# Shaping a nanobody against a glutaredoxin domain

The target is a glutaredoxin domain-containing protein from a Bdellovibrionales bacterium, possibly one domain of a longer chain. Its site is a mostly helical surface with adjoining loops, mixing charged and nonpolar side chains.

Target sequence: MDQSVANRQSRRRVWTSEEIRSKVESSKVVLFTKGTKEQPRCGFSERAFVELEPWSSEVEVINVCEDSSIIPALRSVVGRKALPLVSVDGTFHSCSDDLPKMLESGELRHQVEKVFSKN

Starting nanobody: QVQLQESGGGLEQPGGSLRLSCATSGVIGEILYTGWYRQAPGKQRELVATFFRSGNTDYADFVEGRFTISRDNAKNTVYLQMNGLRPEDTAVYYCHAVEYIRAARILNDYWGQGTQVTVSS

Computed backbone of the complex, before any changes:
């Protein structure tokens, strides 16, 4: 009987900076978005999804709306950055930096193609 | 091969309106989005508005609610309704579309030839 309570107590849903780094290290492309591919919450998130369409099964998508701890954890790794945010082979691109231009120019899809082609 | 044909540009007074059209033909794959860019003399091309496959739209901040992008599926045509025109809206406006060819896992970009919008001061 006490084993089931201990198991529930060990199952946490709080994101940490270590979990963010682990996702970035384990996946060649990680997309941090507001919303999902089916229901994006902003236009840049939708544009990121459509630009990554060829690799939709390989891209790790983290919807920050699913857990309030994701944004603080992400900030502890990359600082205050606007979403969406993409990690390509460990390098971060955010909407407060270069991501809007990369989306508009097609540079994001070119970089992503390179990392998946080298598998 | 996708082809984009723009029309509807011209000369207008400040506060006036224009409606740009972009007719699409030659699609083999799936159009993921169609949009408008503009380029003023000596400036870099900049995104104005996007119409996504989902029907969602997005606008650059400088649009400030003055422009509306829409699509007529029966005519395969995307429109940019431009209201409240300002002299700084003077530019060549380009239609842009992205086609996904699933069998090849390729995204292709297509651009129209551009249509001039001039807003007198």
């Amino acid at each position: 009987m006490d084993q089931s309570v201990a198991n529930r107590q060990s199952r946490r849903r709080v994101w940490t900076s270590e979990e963010i780094r682990s996702k970035v290290e384990s996946s060649k492309v990680v997309l941090f978005t507001k919303g999902t591919k089916e229901q994006p919450r902003c236009g840049f998130s939708e544009r990121a999804f459509v630009e990554l369409e060829p690799w939709s099964s390989e891209v790790e998508v983290i919807n920050v709306c699913e857990d309030s701890s994701i944004i603080p954890a992400l900030r502890s790794v990359v600082g205050r950055k606007a979403l969406p945010l993409v990690s390509v082979d460990g390098t971060f691109h955010s909407c407060s930096d270069d991501l809007p231009k990369m989306l508009e120019s097609g540079e994001l899809r070119h970089q992503v193609e390179k990392v998946f082609s080298k598998n | 091969q996708v082809q984009l044909q723009e029309s509807g540009g011209g000369l207008e007074q400040p506060g006036g309106s224009l409606r740009l059209s972009c007719a699409t033909s030659g699609v083999i794959g799936e159009i993921l989005y169609t949009g408008w860019y503009r380029q003023a003399p000596g400036k870099q091309r900049e995104l104005v508005a996007t119409f996504f496959r989902s029907g969602n739209t997005d606008y650059a901040d400088f649009v400030e609610g003055r422009f509306t992008i829409s699509r007529d599926n029966a005519k395969n045509t995307v429109y940019l309704q431009m209201n409240g025109l300002r002299p700084e809206d003077t530019a060549v406006y380009y239609c842009h579309a992205v086609e996904y060819i699933r069998a090849a896992r390729i995204l292709n970009d297509y651009w129209g030839q551009g249509t001039q919008v001039t807003v007198s001061s």

All structures and binding effects here are computed predictions, not measurements. Numbering runs sequentially along each chain rather than by an antibody scheme, and residues belong to the nanobody unless marked as the target's. Each mutant is made from the running best, initially the starting nanobody, and only improvements are carried forward.

## CDR1 and CDR2 around target Arg47

Does arginine in place of Tyr33, with aspartate in place of Tyr100, leave predicted binding unchanged?

No, it falls sharply. Tyr33 hydrogen-bonds to target Arg47 and Glu51 and touches target Val50, while Tyr100 in CDR3 rests on target Glu53 and Pro54. The mutant has no reliable pose. Both new charges could meet like charges, so neither can be singled out.

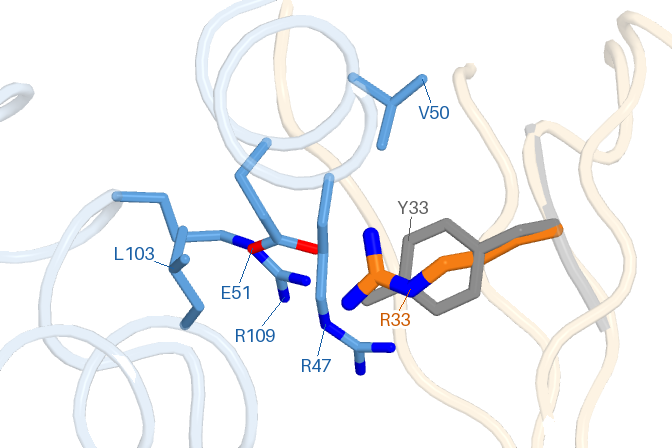
Arginine in place of Tyr33, overlaid on the earlier pose near target Arg47, Val50 and Glu51, with the old side chain gray, the new orange and target residues blue. The close-ups each come from a single predicted structure, whose polar contacts are dashed; the text goes by what most predictions agree on, which may be fewer bonds.

With glycine in place of Thr50, is predicted binding stronger or weaker?

Much weaker. Thr50 in CDR2 hydrogen-bonds to target Arg47, and the mutant cannot be placed confidently. Glycine removes the hydroxyl and may also loosen the supporting strand.

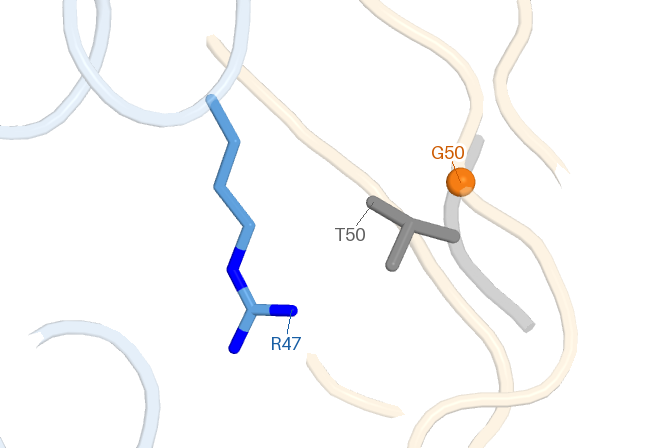
Glycine in place of Thr50, beside target Arg47.

## CDR3 along the target's acidic edge

Does proline in place of Arg102, with glutamate in place of Ala103, give the target a stronger predicted partner?

No, an equivalent one. Arg102's salt bridge to target Glu53 disappears, and neither new residue makes a lasting contact. Ala103 makes none either. The bridge appears dispensable.

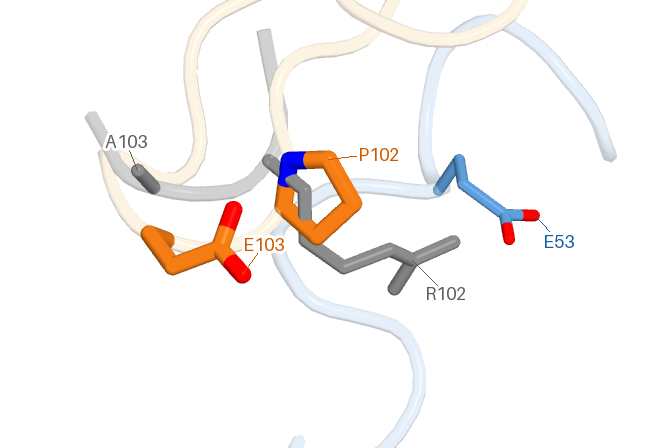
Proline in place of Arg102 and glutamate in place of Ala103, with target Glu53.

Would one expect weaker binding from threonine in place of Arg105 and tryptophan in place of Leu107?

Yes, far weaker binding is expected. Arg105 lies against target Pro54, hydrogen-bonds to its backbone and pairs with target Glu58. Leu107 nestles among target Glu51, Pro54 and Arg109. No dependable pose emerges; lost charge, added bulk or both could be responsible.

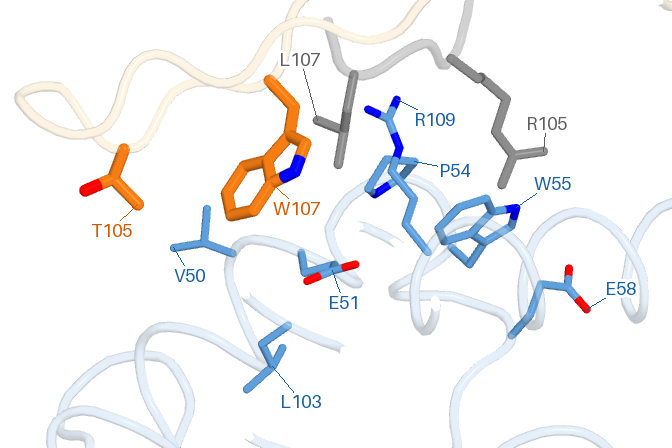
Threonine in place of Arg105 and tryptophan in place of Leu107, near target Glu51, Pro54, Glu58 and Arg109.

Going by predicted binding, would one regret ordering tryptophan in place of Arg105 alone?

Probably, since it gets much worse. The bound arrangement is again uncertain. Tryptophan offers ample surface but no salt bridge to target Glu58, suggesting that arginine's charge and flexible reach matter here.

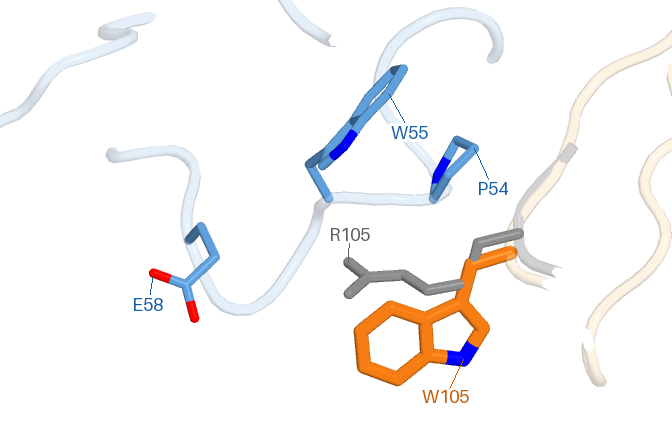
Tryptophan in place of Arg105, near target Pro54, Trp55 and Glu58.

## The helical face, from target Gly43 to Glu53

What is the predicted binding outcome of leucine in place of Asp58?

An improvement, and this mutant becomes the running best. Asp58 in CDR2 touches only target Gly43, whereas leucine also reaches target Phe44. A nonpolar side chain plausibly suits that aromatic neighbour better than a carboxylate. The gain comes although Arg53 loses its salt bridge to target Glu53.

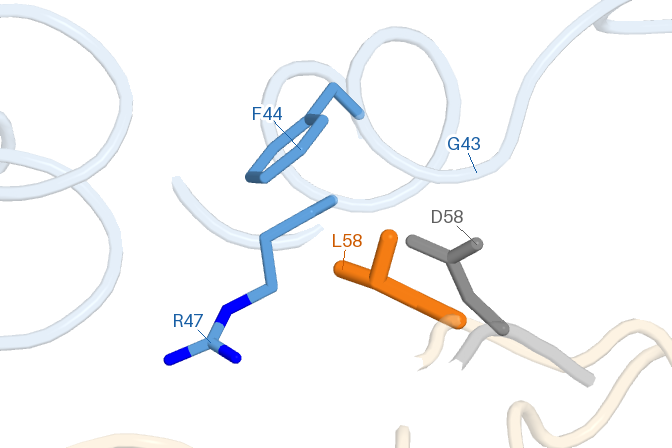
Leucine in place of Asp58, near target Gly43, Phe44 and Arg47.

Does lysine in place of Leu32, with leucine in place of Tyr100, leave predicted binding unchanged?

No, it rises, and both substitutions are kept. Lys32 in CDR1 preserves contact with target Val50 and adds a salt bridge to target Glu53, though Glu30 now sits near that same acid. Leu100 touches target Glu53 and Pro54, as tyrosine does. This mutant alone cannot apportion the credit.

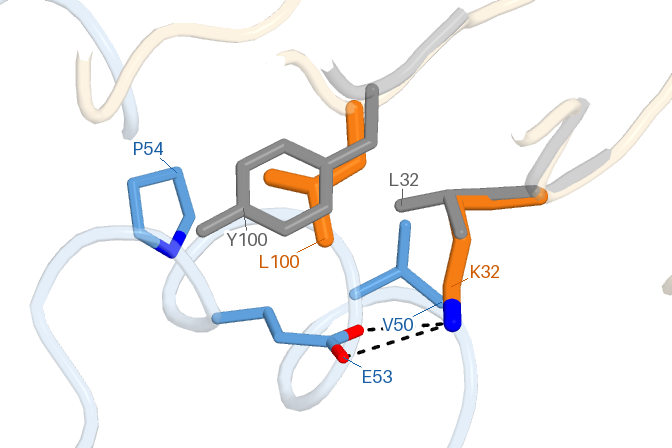
Lysine in place of Leu32 and leucine in place of Tyr100, near target Val50, Glu53 and Pro54.

Which word fits predicted binding with arginine in place of Tyr33 and serine in place of Thr57: stronger or weaker?

Weaker, by a wide margin. Arg33 loses tyrosine's hydrogen bonds and brings positive charge close to target Arg47 and Arg109, while Thr50 loses its bond to target Arg47. Position 57 in CDR2 gives up only a glancing contact with target Gly43. Repulsion is the likelier cause, though it is not isolated.

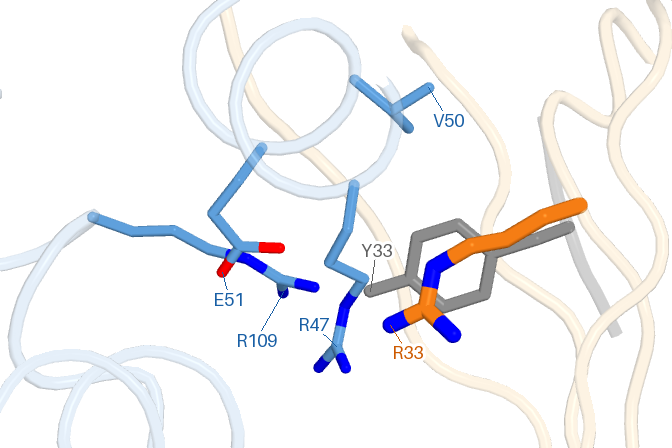
Arginine in place of Tyr33, among target Arg47, Val50, Glu51 and Arg109.

Does tyrosine in place of Ser54, with glycine in place of Ile106, make a stronger predicted partner than the running best?

No, a comparable one. Position 54 in CDR2 loses its hydrogen bond to target Glu46, and position 106 in CDR3 only grazes target Pro54 either way. Arg105's bond to that proline's backbone also goes, so neither bond seems essential.

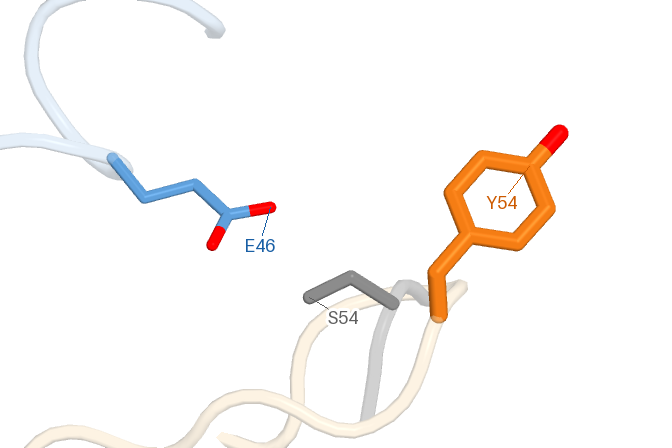
Tyrosine in place of Ser54, with target Glu46.

Would one anticipate weaker binding with leucine back in place of Lys32?

No, similar binding is predicted, and Lys32 stays. Leucine touches target Val50 and Glu53 without the salt bridge, while Glu30's close approach to that acid disappears. This suggests that Leu100 supplies most of the earlier paired gain, although its contacts do not show why.

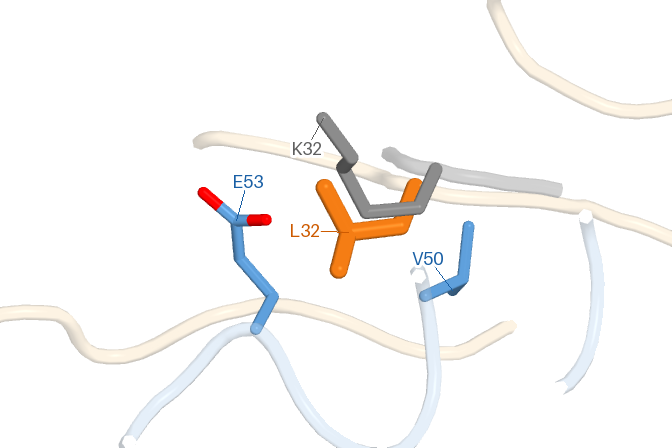
Leucine in place of Lys32, beside target Val50 and Glu53.

## Around target Arg47, Pro54 and Arg109

Is phenylalanine in place of Asp109 a substitution one would regret ordering?

Probably, as predicted binding drops steeply. Asp109 in CDR3 forms a salt bridge with the target's Arg109. Phenylalanine lies against that arginine but cannot balance its charge, a likely source of the loss. The links from Lys32 to target Glu53 and Thr50 to target Arg47 also vanish.

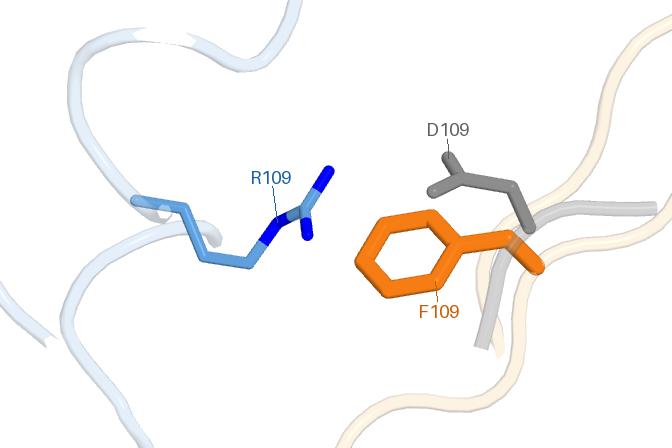
Phenylalanine in place of Asp109, beside target Arg109.

What happens to predicted binding with leucine in place of Phe52 and aspartate in place of Leu107?

It suffers a large reduction. Phe52 in CDR2 spreads over target Gly43, Glu46 and Arg47, and Leu107 supplies nonpolar contact around target Pro54. The mutant lacks a trustworthy pose, and either substitution could spoil the packing.

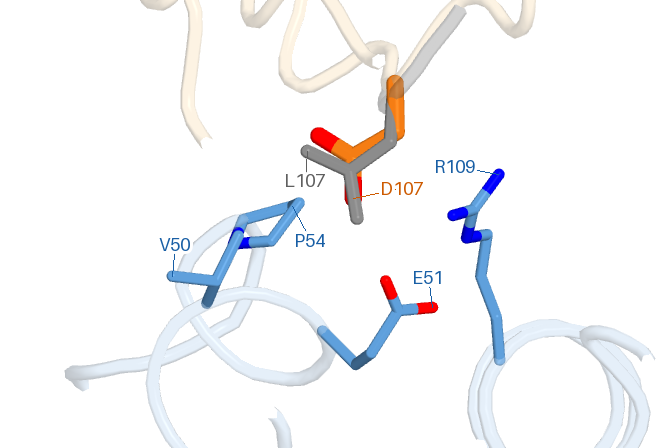
Aspartate in place of Leu107, overlaid on the earlier pose near target Glu51, Pro54 and Arg109.

Does leucine in place of Thr50, with phenylalanine in place of Leu107, leave predicted binding unchanged?

No, it goes down. Leu50 touches target Arg47 without threonine's hydrogen bond. Phe107 keeps leucine's neighbours and adds target Val50, but framework Leu47 loses hold of target Glu104. The larger side chains may shift how the nanobody sits; their separate effects are unknown.

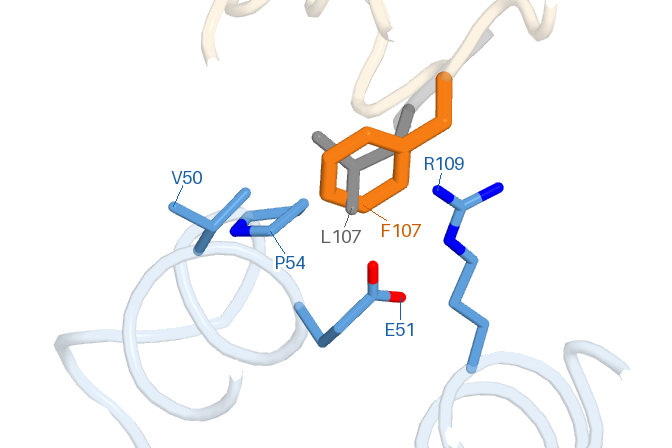
Phenylalanine in place of Leu107, among target Val50, Glu51, Pro54 and Arg109.

With aspartate in place of Tyr33 and phenylalanine in place of Leu107, is modelled binding stronger or weaker?

Far weaker. No convincing pose is found. Aspartate would give up tyrosine's packing against target Arg47 and Val50 and put an acid near target Glu51, but Phe107 may share the blame.

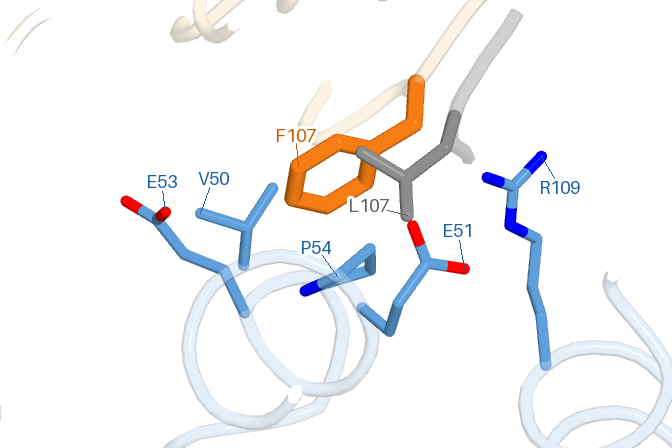
Phenylalanine in place of Leu107, overlaid on the earlier pose near target Val50, Glu51, Pro54 and Arg109.

Does aspartate in place of Leu107, on its own, give the target a stronger predicted partner?

No, a much weaker one. The mutant has no settled pose, but aspartate presumably sacrifices packing against target Pro54 and repels target Glu51. This substitution could account for the earlier loss alongside Leu52, leaving that leucine's effect unknown.

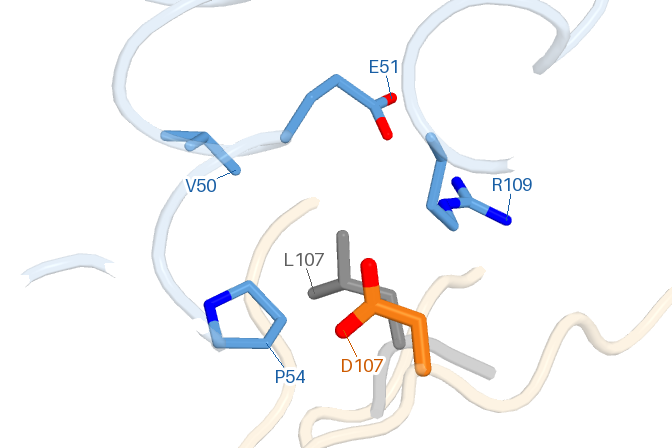
Aspartate in place of Leu107, near target Val50, Glu51, Pro54 and Arg109.

## The three CDRs across the helical face

Would one expect weaker binding from glutamine in place of Tyr33 and arginine in place of Leu58?

Yes, weaker binding is expected. Gln33 only brushes target Arg47 and Val50, and Arg58 keeps target Gly43 but loses target Phe44. Framework Tyr37 also loses its hydrogen bond to target Arg47. Poorer nonpolar packing at either substituted position could explain the decline.

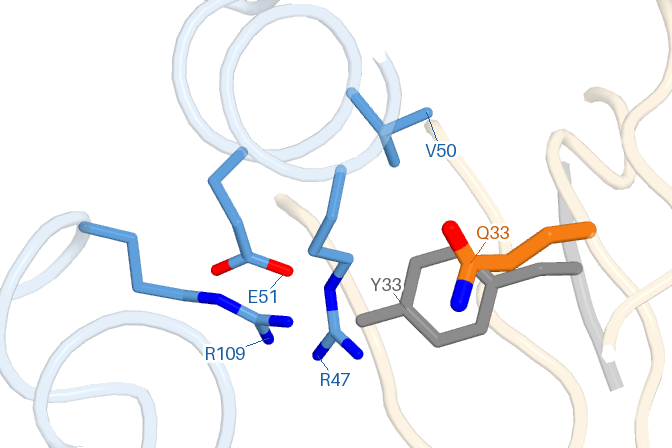
Glutamine in place of Tyr33, near target Arg47, Val50 and Glu51.

Would one regret ordering leucine in place of Tyr33 with glycine in place of Ser54?

No, predicted binding improves, and both join the running best. Leu33 retains packing against target Arg47 and Val50 without tyrosine's hydrogen bonds. Gly54 lets go of target Glu46 as Asn56 settles against it, and Tyr37 and Thr50 lose their bonds to target Arg47. Nonpolar fit may matter more here than hydrogen bonding, though neither substitution is tested alone.

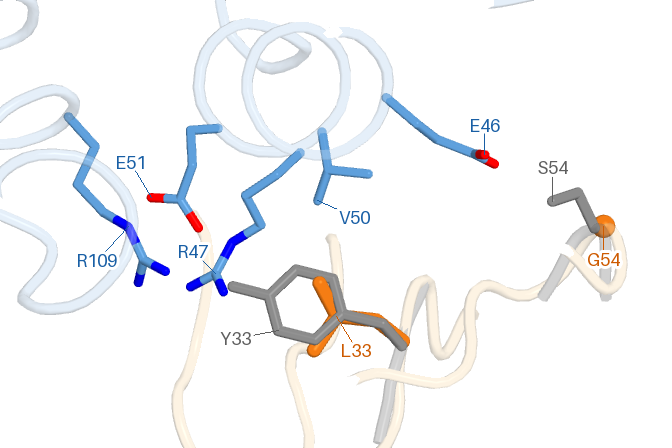
Leucine in place of Tyr33 and glycine in place of Ser54, near target Glu46, Arg47, Val50 and Glu51.

What is the predicted binding outcome of tyrosine in place of Glu30 and methionine in place of Arg102?

No meaningful shift. Tyr30 in CDR1 removes a like charge near target Glu53 but makes no lasting contact. Met102 trades the salt bridge to that acid for contact with target Pro54. The effects may be small, or may cancel.

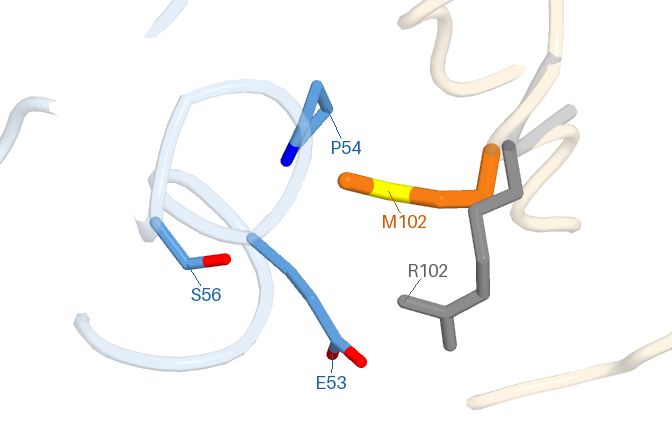
Methionine in place of Arg102, near target Glu53, Pro54 and Ser56.

Does isoleucine in place of Phe52, with threonine in place of Asp109, leave predicted binding unchanged?

No, it falls a long way. The substitutions remove both an aromatic ring spanning target Gly43, Glu46, Arg47 and Val50 and the charge that pairs with target Arg109. The mutant cannot be positioned reliably, and either loss could be responsible.

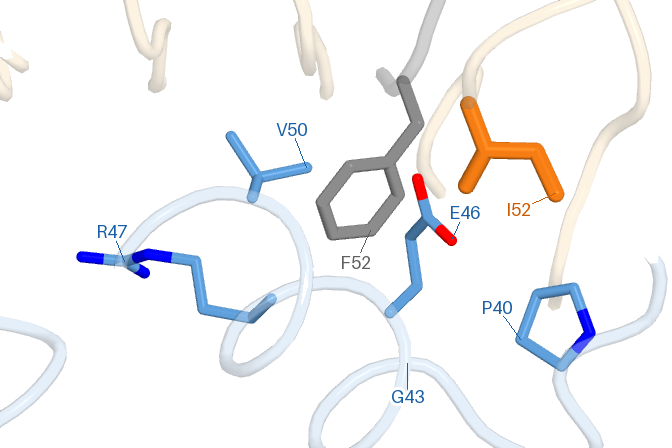
Isoleucine in place of Phe52, near target Gly43, Glu46, Arg47 and Val50.

## The whole interface

The overall best has lysine in place of Leu32, glycine in place of Ser54, and leucine in place of each of Tyr33, Asp58 and Tyr100. It is predicted to bind far better than the start, with a confidently modelled interface.

Final nanobody: QVQLQESGGGLEQPGGSLRLSCATSGVIGEIKLTGWYRQAPGKQRELVATFFRGGNTLYADFVEGRFTISRDNAKNTVYLQMNGLRPEDTAVYYCHAVELIRAARILNDYWGQGTQVTVSS

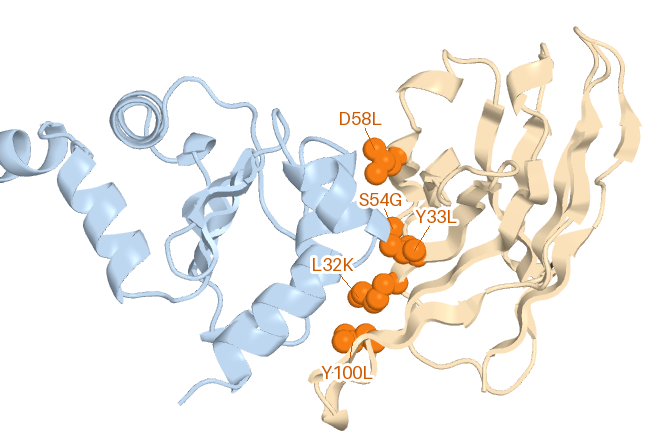
The final complex, with the target pale blue, the nanobody pale orange and side chains that differ from the start as orange spheres.

The predictions favor nonpolar packing across this charged site: Leu58 at target Gly43 and Phe44, Leu33 at target Arg47 and Val50, Phe52 along the same helix, and Leu100 and Leu107 around target Pro54. Support is most direct for Leu58 and Leu107, since the others change only in pairs. They also favor keeping the small Thr50 and two salt bridges, Arg105 to target Glu58 and Asp109 to target Arg109. Framework Tyr37 and Leu47 meet target Glu104 but remain untested.

Salt bridges to target Glu53 and the hydrogen bond from position 54 appear optional. The predictions argue against glycine at 50, an acid at 107 and uncharged replacements at 105 or 109. Less directly, they also disfavor charged residues or glutamine at 33 and bulky aromatics at 107.